# Edits to an antibody Fv directed at an *Algoriphagus* acyl carrier protein

The starting design is an antibody Fv modelled against the C-terminal helix and tail of an acyl carrier protein from *Algoriphagus*. All structures and binding effects described here are computed predictions, and none is an experimental observation.

Target sequence: MDDTVQTTKEKILETIIGILKKQKRFKDFEITGKTHLDRDLKMNAVEIAKFARGMEVSFGIQITSNTMVFLRDMESLVFYIDTQIFKKITQV

Starting design: VH: EVQLVESGGGLIQPGGSLRLSCSASEFTLSKYGTTWVRQAPGKGLEWVSIILVDGGTHYADSVKGRFSISRDDSRNTLYLQMNSLRAEDTAVYYCARLETTENEEGFSVVMVIWGQGTMVTVSS VL: QSALTQPPSASGSPGQSVTISCTGTRSDGVRYSYVSWYQQHPGKAPKLIISEDNKRPSGVPARFSGSKSGNRASLTVSGLQTEDEADYYCSSRLLFTDRYVFGTGTKVTVL

Binder residues carry the prefix HC (heavy chain) or LC (light chain), and unprefixed residues belong to the target. Numbering runs sequentially along each chain and follows no antibody scheme.

The heavy chain holds the end of the target, with backbone hydrogen bonds from HC V53 to I89, HC G33 to T90 and HC K31 to V92. CDR-H3 lies along the helix, where HC E102 forms a salt bridge with K87. The light chain covers F79, D82 and F86, and LC F96 also reaches the target's N-terminal helix.

## HC L52F and HC F107Q

The first design alters HC L52, which touches I89, and HC F107, which lies across T83, Q84 and K87. It scores far below the starting design, and the Fv can no longer be placed reliably. Crowding at I89 or loss of the aromatic ring could be responsible, but the effects cannot be separated.

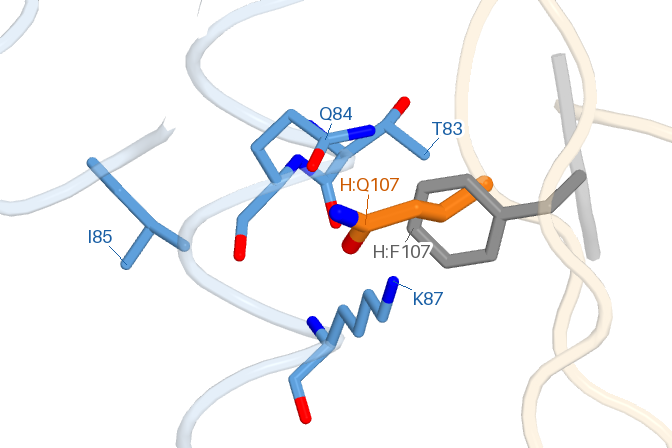
HC F107Q laid onto the earlier pose, with the old side chain in gray, the new one in orange, and target T83, Q84, I85 and K87 in blue. Dashes in these pictures mark polar contacts in a single prediction; only those that persist from model to model count as bonds in the text.

## LC R99K

Lysine replaces LC R99, a CDR-L3 residue with no consistent target contact. The edit is expected to hurt binding. The resulting pose is uncertain, and the contacts do not explain why so conservative an exchange matters.

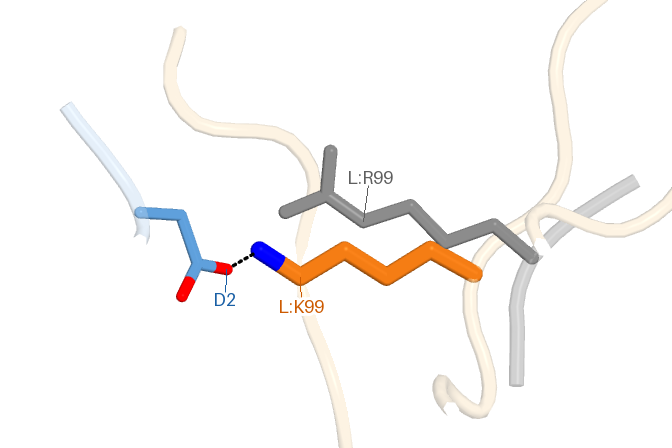
LC R99K with target D2.

## HC F107R

Here arginine takes the place of HC F107, whose ring covers T83, Q84 and K87. This is predicted to weaken binding, and no dependable pose emerges. A flat, nonpolar ring plausibly suits this helix face better than a flexible positive side chain beside K87.

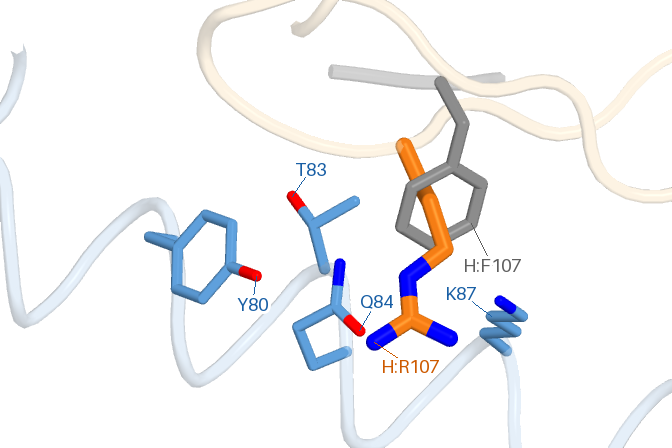
HC F107R superimposed on the earlier pose, with target Y80, T83, Q84 and K87.

## LC Y100S

LC Y100, which rests against F86, is shortened to serine. The design scores below the starting one and has no clear placement on the target. Serine is probably too small to shield the F86 ring as tyrosine does.

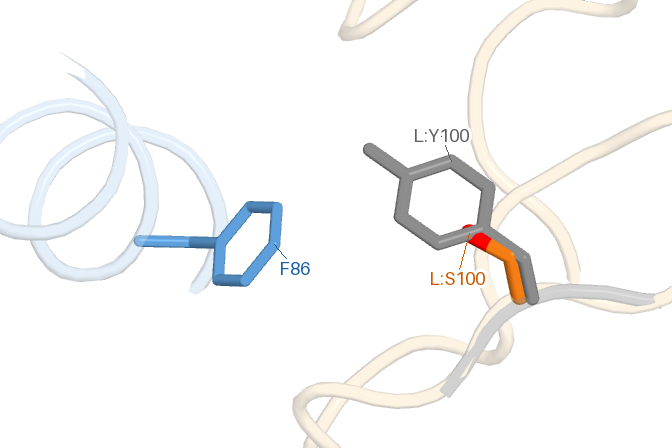
LC Y100S beside target F86.

## HC L98P

Proline replaces HC L98, which contacts T90 from the base of CDR-H3. Predicted binding weakens sharply, so the starting design remains the best design so far. The new contacts cannot be established, but proline lacks an amide hydrogen and restricts the backbone, and so may distort the loop.

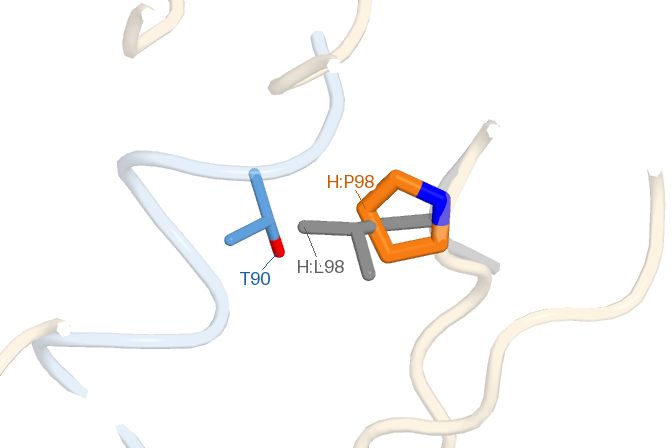
HC L98P laid onto the earlier pose, with target T90.

## HC L52I and HC V53T

Two CDR-H2 neighbours change together. HC L52 touches I89, while HC V53 lies along I89 through V92 and pairs with the I89 backbone. The design scores above the starting one, and both edits are carried forward.

HC I52 retains the I89 contact. HC T53 keeps the contacts of valine and adds a side-chain hydrogen bond to the I89 backbone. Nearby, HC I50 meets F86, HC T100 bonds to Q91, HC V109 trades T90 for K87, and HC Y32 leaves Q91. Threonine offers a hydroxyl within a valine-like shape, which may suit the exposed backbone at a helix end, although neither edit is tested alone.

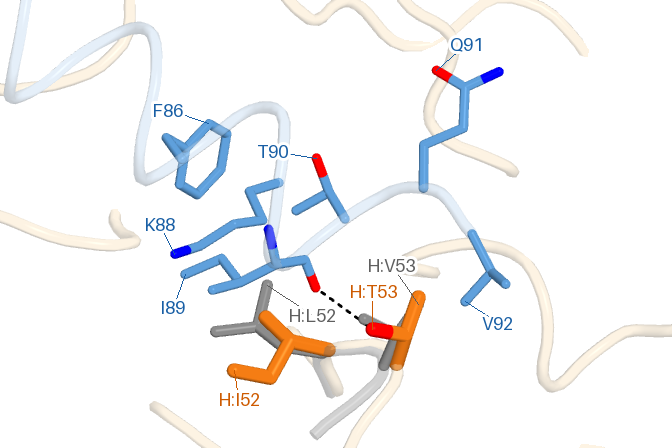
HC L52I and HC V53T with target F86 and K88 through V92.

## HC T100V

HC T100 contacts K87 and hydrogen-bonds to Q91, and valine exchanges its hydroxyl for a methyl group. The result scores below the best design so far. HC V100 touches both residues and bonds to Q91 through its backbone, while HC V109 loses K87. The hydroxyl may be the better partner for polar Q91, and new contacts from HC Y32 to Q91 and LC R31 to E75 apparently do not compensate.

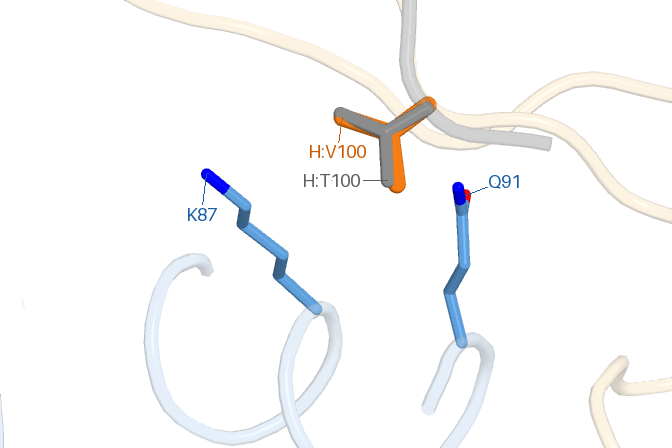
HC T100V with target K87 and Q91.

## LC R31E

This edit reverses the charge of LC R31 in CDR-L1, which touches F79 in the starting design but has no stable contact in the best design so far. It is predicted to strengthen binding and is kept. LC E31 forms a salt bridge with K9 and rests against F79. Anchoring to the N-terminal helix seems to outweigh the cost of sitting near the similarly charged E75.

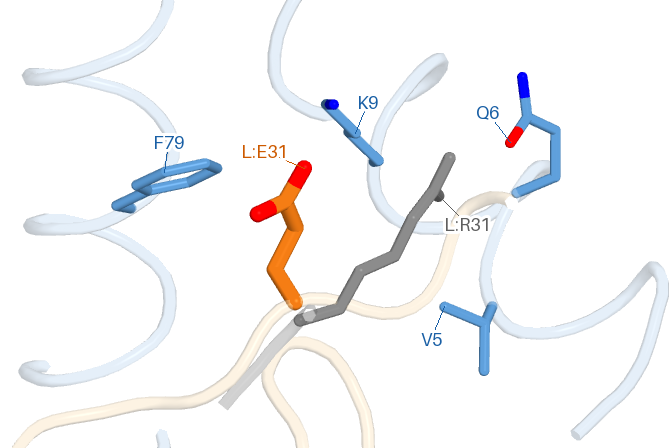
LC R31E with target V5, Q6, K9 and F79.

## LC L95K

In CDR-L3, LC L95 lies against F79 and is changed to lysine. A large loss of binding is predicted, with no trustworthy pose. The likely cause is that a charged group needing water replaces a hydrophobic partner for the ring.

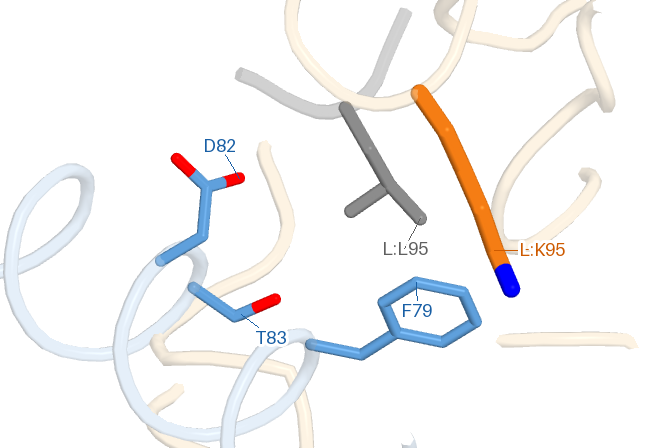
LC L95K laid onto the earlier pose, with target F79, D82 and T83.

## HC V109P

HC V109 of CDR-H3, now touching F86 and K87, becomes proline. The design scores about level with the best design so far and is not adopted. HC P109 keeps both contacts. HC G106 gains a backbone bond to K87 and LC Y34 meets T83, but the HC E102 salt bridge is lost, along with contacts from HC L98 to T90 and HC F107 to Q84. These changes may roughly cancel.

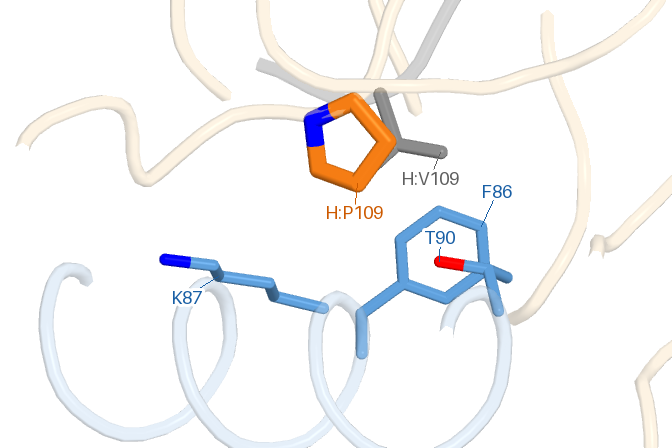
HC V109P with target F86, K87 and T90.

## HC T53S and HC L98P

Serine replaces HC T53, which bonds to I89 and lies along the tail, while proline replaces HC L98 beside T90. Together they are expected to hurt binding greatly, and the complex is poorly defined. Since the proline alone also scores far lower, it may account for the loss, leaving the effect of serine unknown.

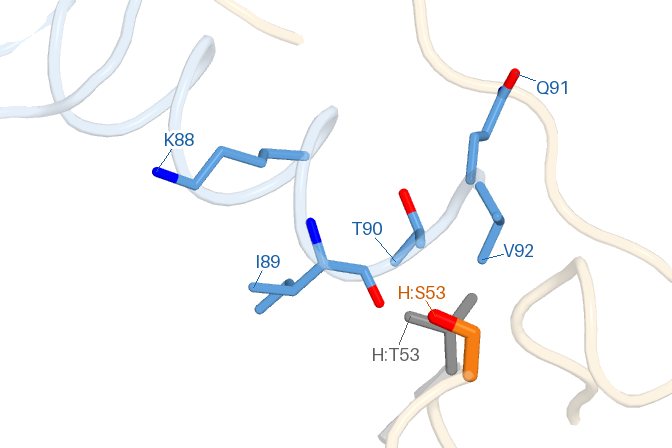
HC T53S superimposed on the earlier pose, with target K88 through V92.

## LC R93Y and LC R99Y

Two CDR-L3 arginines become tyrosines. LC R93 forms a salt bridge with D82, hydrogen-bonds to T83 and touches F86, while LC R99 at this stage contacts M1. The design scores far below the best design so far, and its placement is unreliable. Tyrosine cannot supply a charge partner for D82, a plausible cause, but the earlier lysine edit suggests that LC R99 is sensitive too.

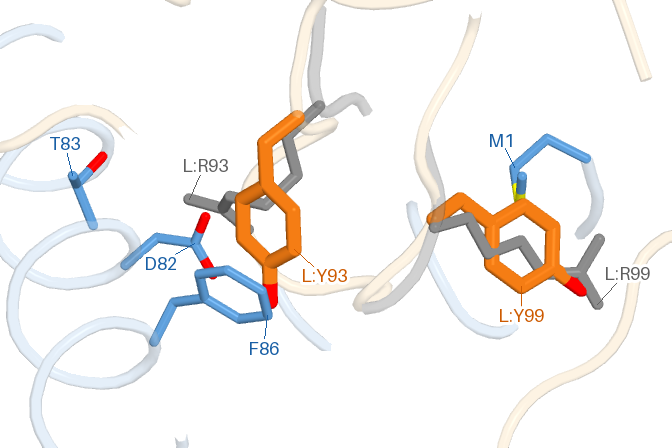
LC R93Y and LC R99Y laid onto the earlier pose, with target M1, D82, T83 and F86.

## HC I52D

Aspartate is introduced at HC I52, the neighbour of I89. The edit is predicted to weaken binding severely. The pose is too uncertain to read, but pressing a carboxylate against an aliphatic side chain would probably cost both hydration and hydrophobic contact.

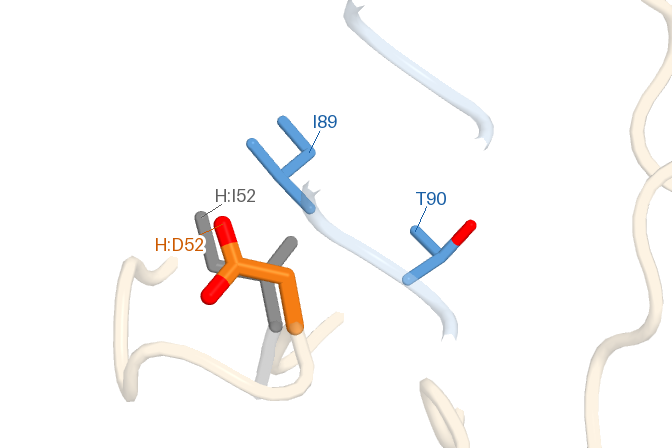
HC I52D laid onto the earlier pose, with target I89 and T90.

## LC D98S

LC D98 of CDR-L3 sits against F86 and is replaced by serine. This edit is expected to help, and it joins the best design so far. LC S98 only grazes F86 and I89, so the benefit probably comes from taking a charge away from a hydrophobic patch.

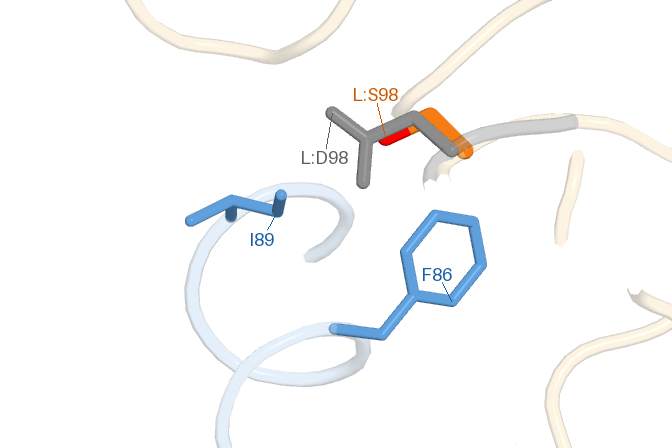
LC D98S with target F86 and I89.

## LC N54S

Serine replaces LC N54, a CDR-L2 residue without a persistent target contact. Predicted binding is essentially unchanged, and the edit is left out. LC S54 also stays clear of the target, consistent with a position outside the interface.

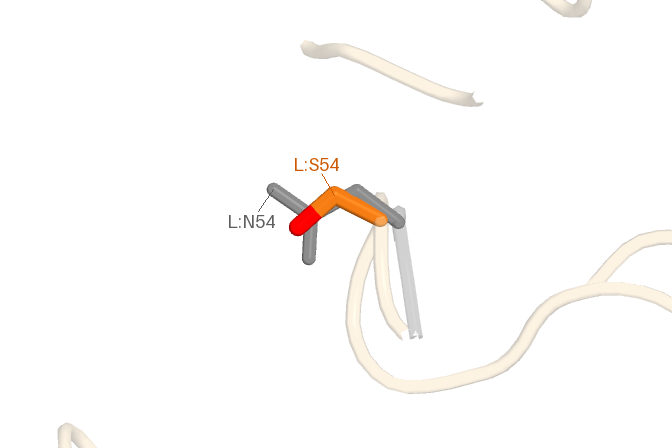
LC N54S, with no target residue near enough to be drawn.

## HC G33S

This design adds a side chain at HC G33 in CDR-H1, whose backbone pairs with that of T90. It scores below the best design so far. HC S33 keeps the pairing, touches T90 and bonds to the I89 backbone, while HC Y32 regains Q91 and HC V109 regains T90. However, HC L98 loses its T90 contact and a backbone bond to Q91, and HC I50 loses F86. Even a small side chain may shift the target's end enough to cost more than it adds.

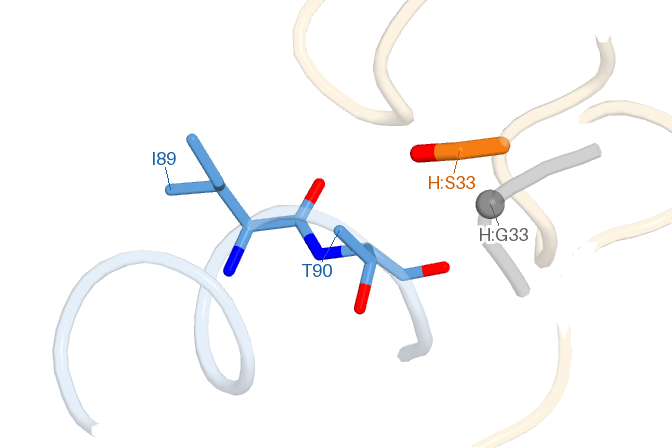
HC G33S with target I89 and T90.

## LC F96L

Leucine replaces LC F96, which sits between V5, T8, K9 and I12 of one helix and V78, F79 and D82 of another. The edit is expected to hurt binding substantially. The pose shifts, and LC L96 reaches only T8, I12 and D82, keeping its backbone bond to D82. Despite some new contacts, including a bond from LC S33 to D82, LC E31 loses F79 and LC R93 loses T83. Leucine appears too small to span the groove.

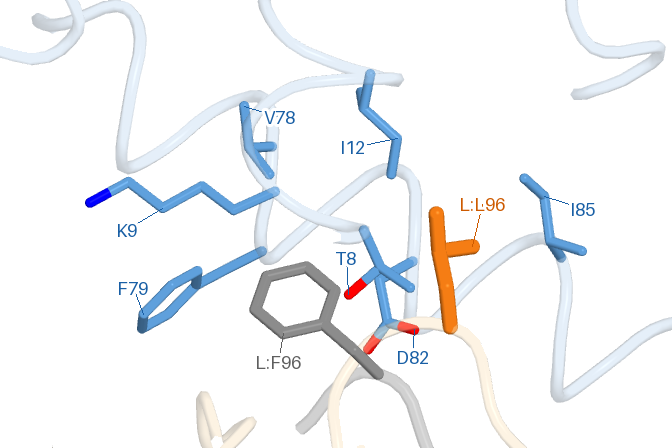
LC F96L with target T8, K9, I12, V78, F79, D82 and I85.

## The design combining HC L52I, HC V53T, LC R31E and LC D98S

The best design overall carries these four edits. It scores far above the starting design, and its interface is predicted with moderate confidence.

Final design: VH: EVQLVESGGGLIQPGGSLRLSCSASEFTLSKYGTTWVRQAPGKGLEWVSIIITDGGTHYADSVKGRFSISRDDSRNTLYLQMNSLRAEDTAVYYCARLETTENEEGFSVVMVIWGQGTMVTVSS VL: QSALTQPPSASGSPGQSVTISCTGTRSDGVEYSYVSWYQQHPGKAPKLIISEDNKRPSGVPARFSGSKSGNRASLTVSGLQTEDEADYYCSSRLLFTSRYVFGTGTKVTVL

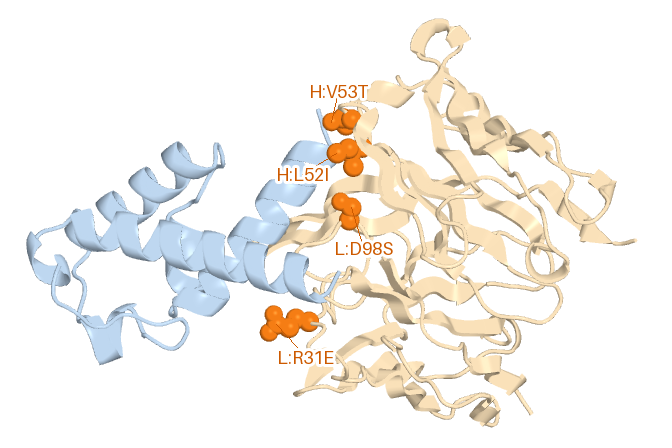
The whole final complex, with the target in pale blue, the binder in pale orange, and side chains that differ from the start as orange spheres.

The predictions favor a binder that covers the target's hydrophobic surfaces with well-fitting side chains. That means aromatic rings at LC F96 between the helices, LC Y100 against F86 and HC F107 along the C-terminal helix, with aliphatic residues at LC L95 against F79 and HC I52 against I89. Charge is favored where it has a partner, as in LC E31 with K9. The best design also retains LC R93 with D82 and HC E102 with K87, though neither is tested alone. At the target's end, the predictions favor backbone pairing, glycine at HC G33 and threonine at HC T100, with HC T53 supported only in combination with HC I52.

They disfavor charges at HC 52, LC 95 and LC 98, which face hydrophobic residues, as well as loss of the interface aromatics and replacement of LC R99. Proline is strongly disfavored at HC 98, although it is tolerated at HC 109.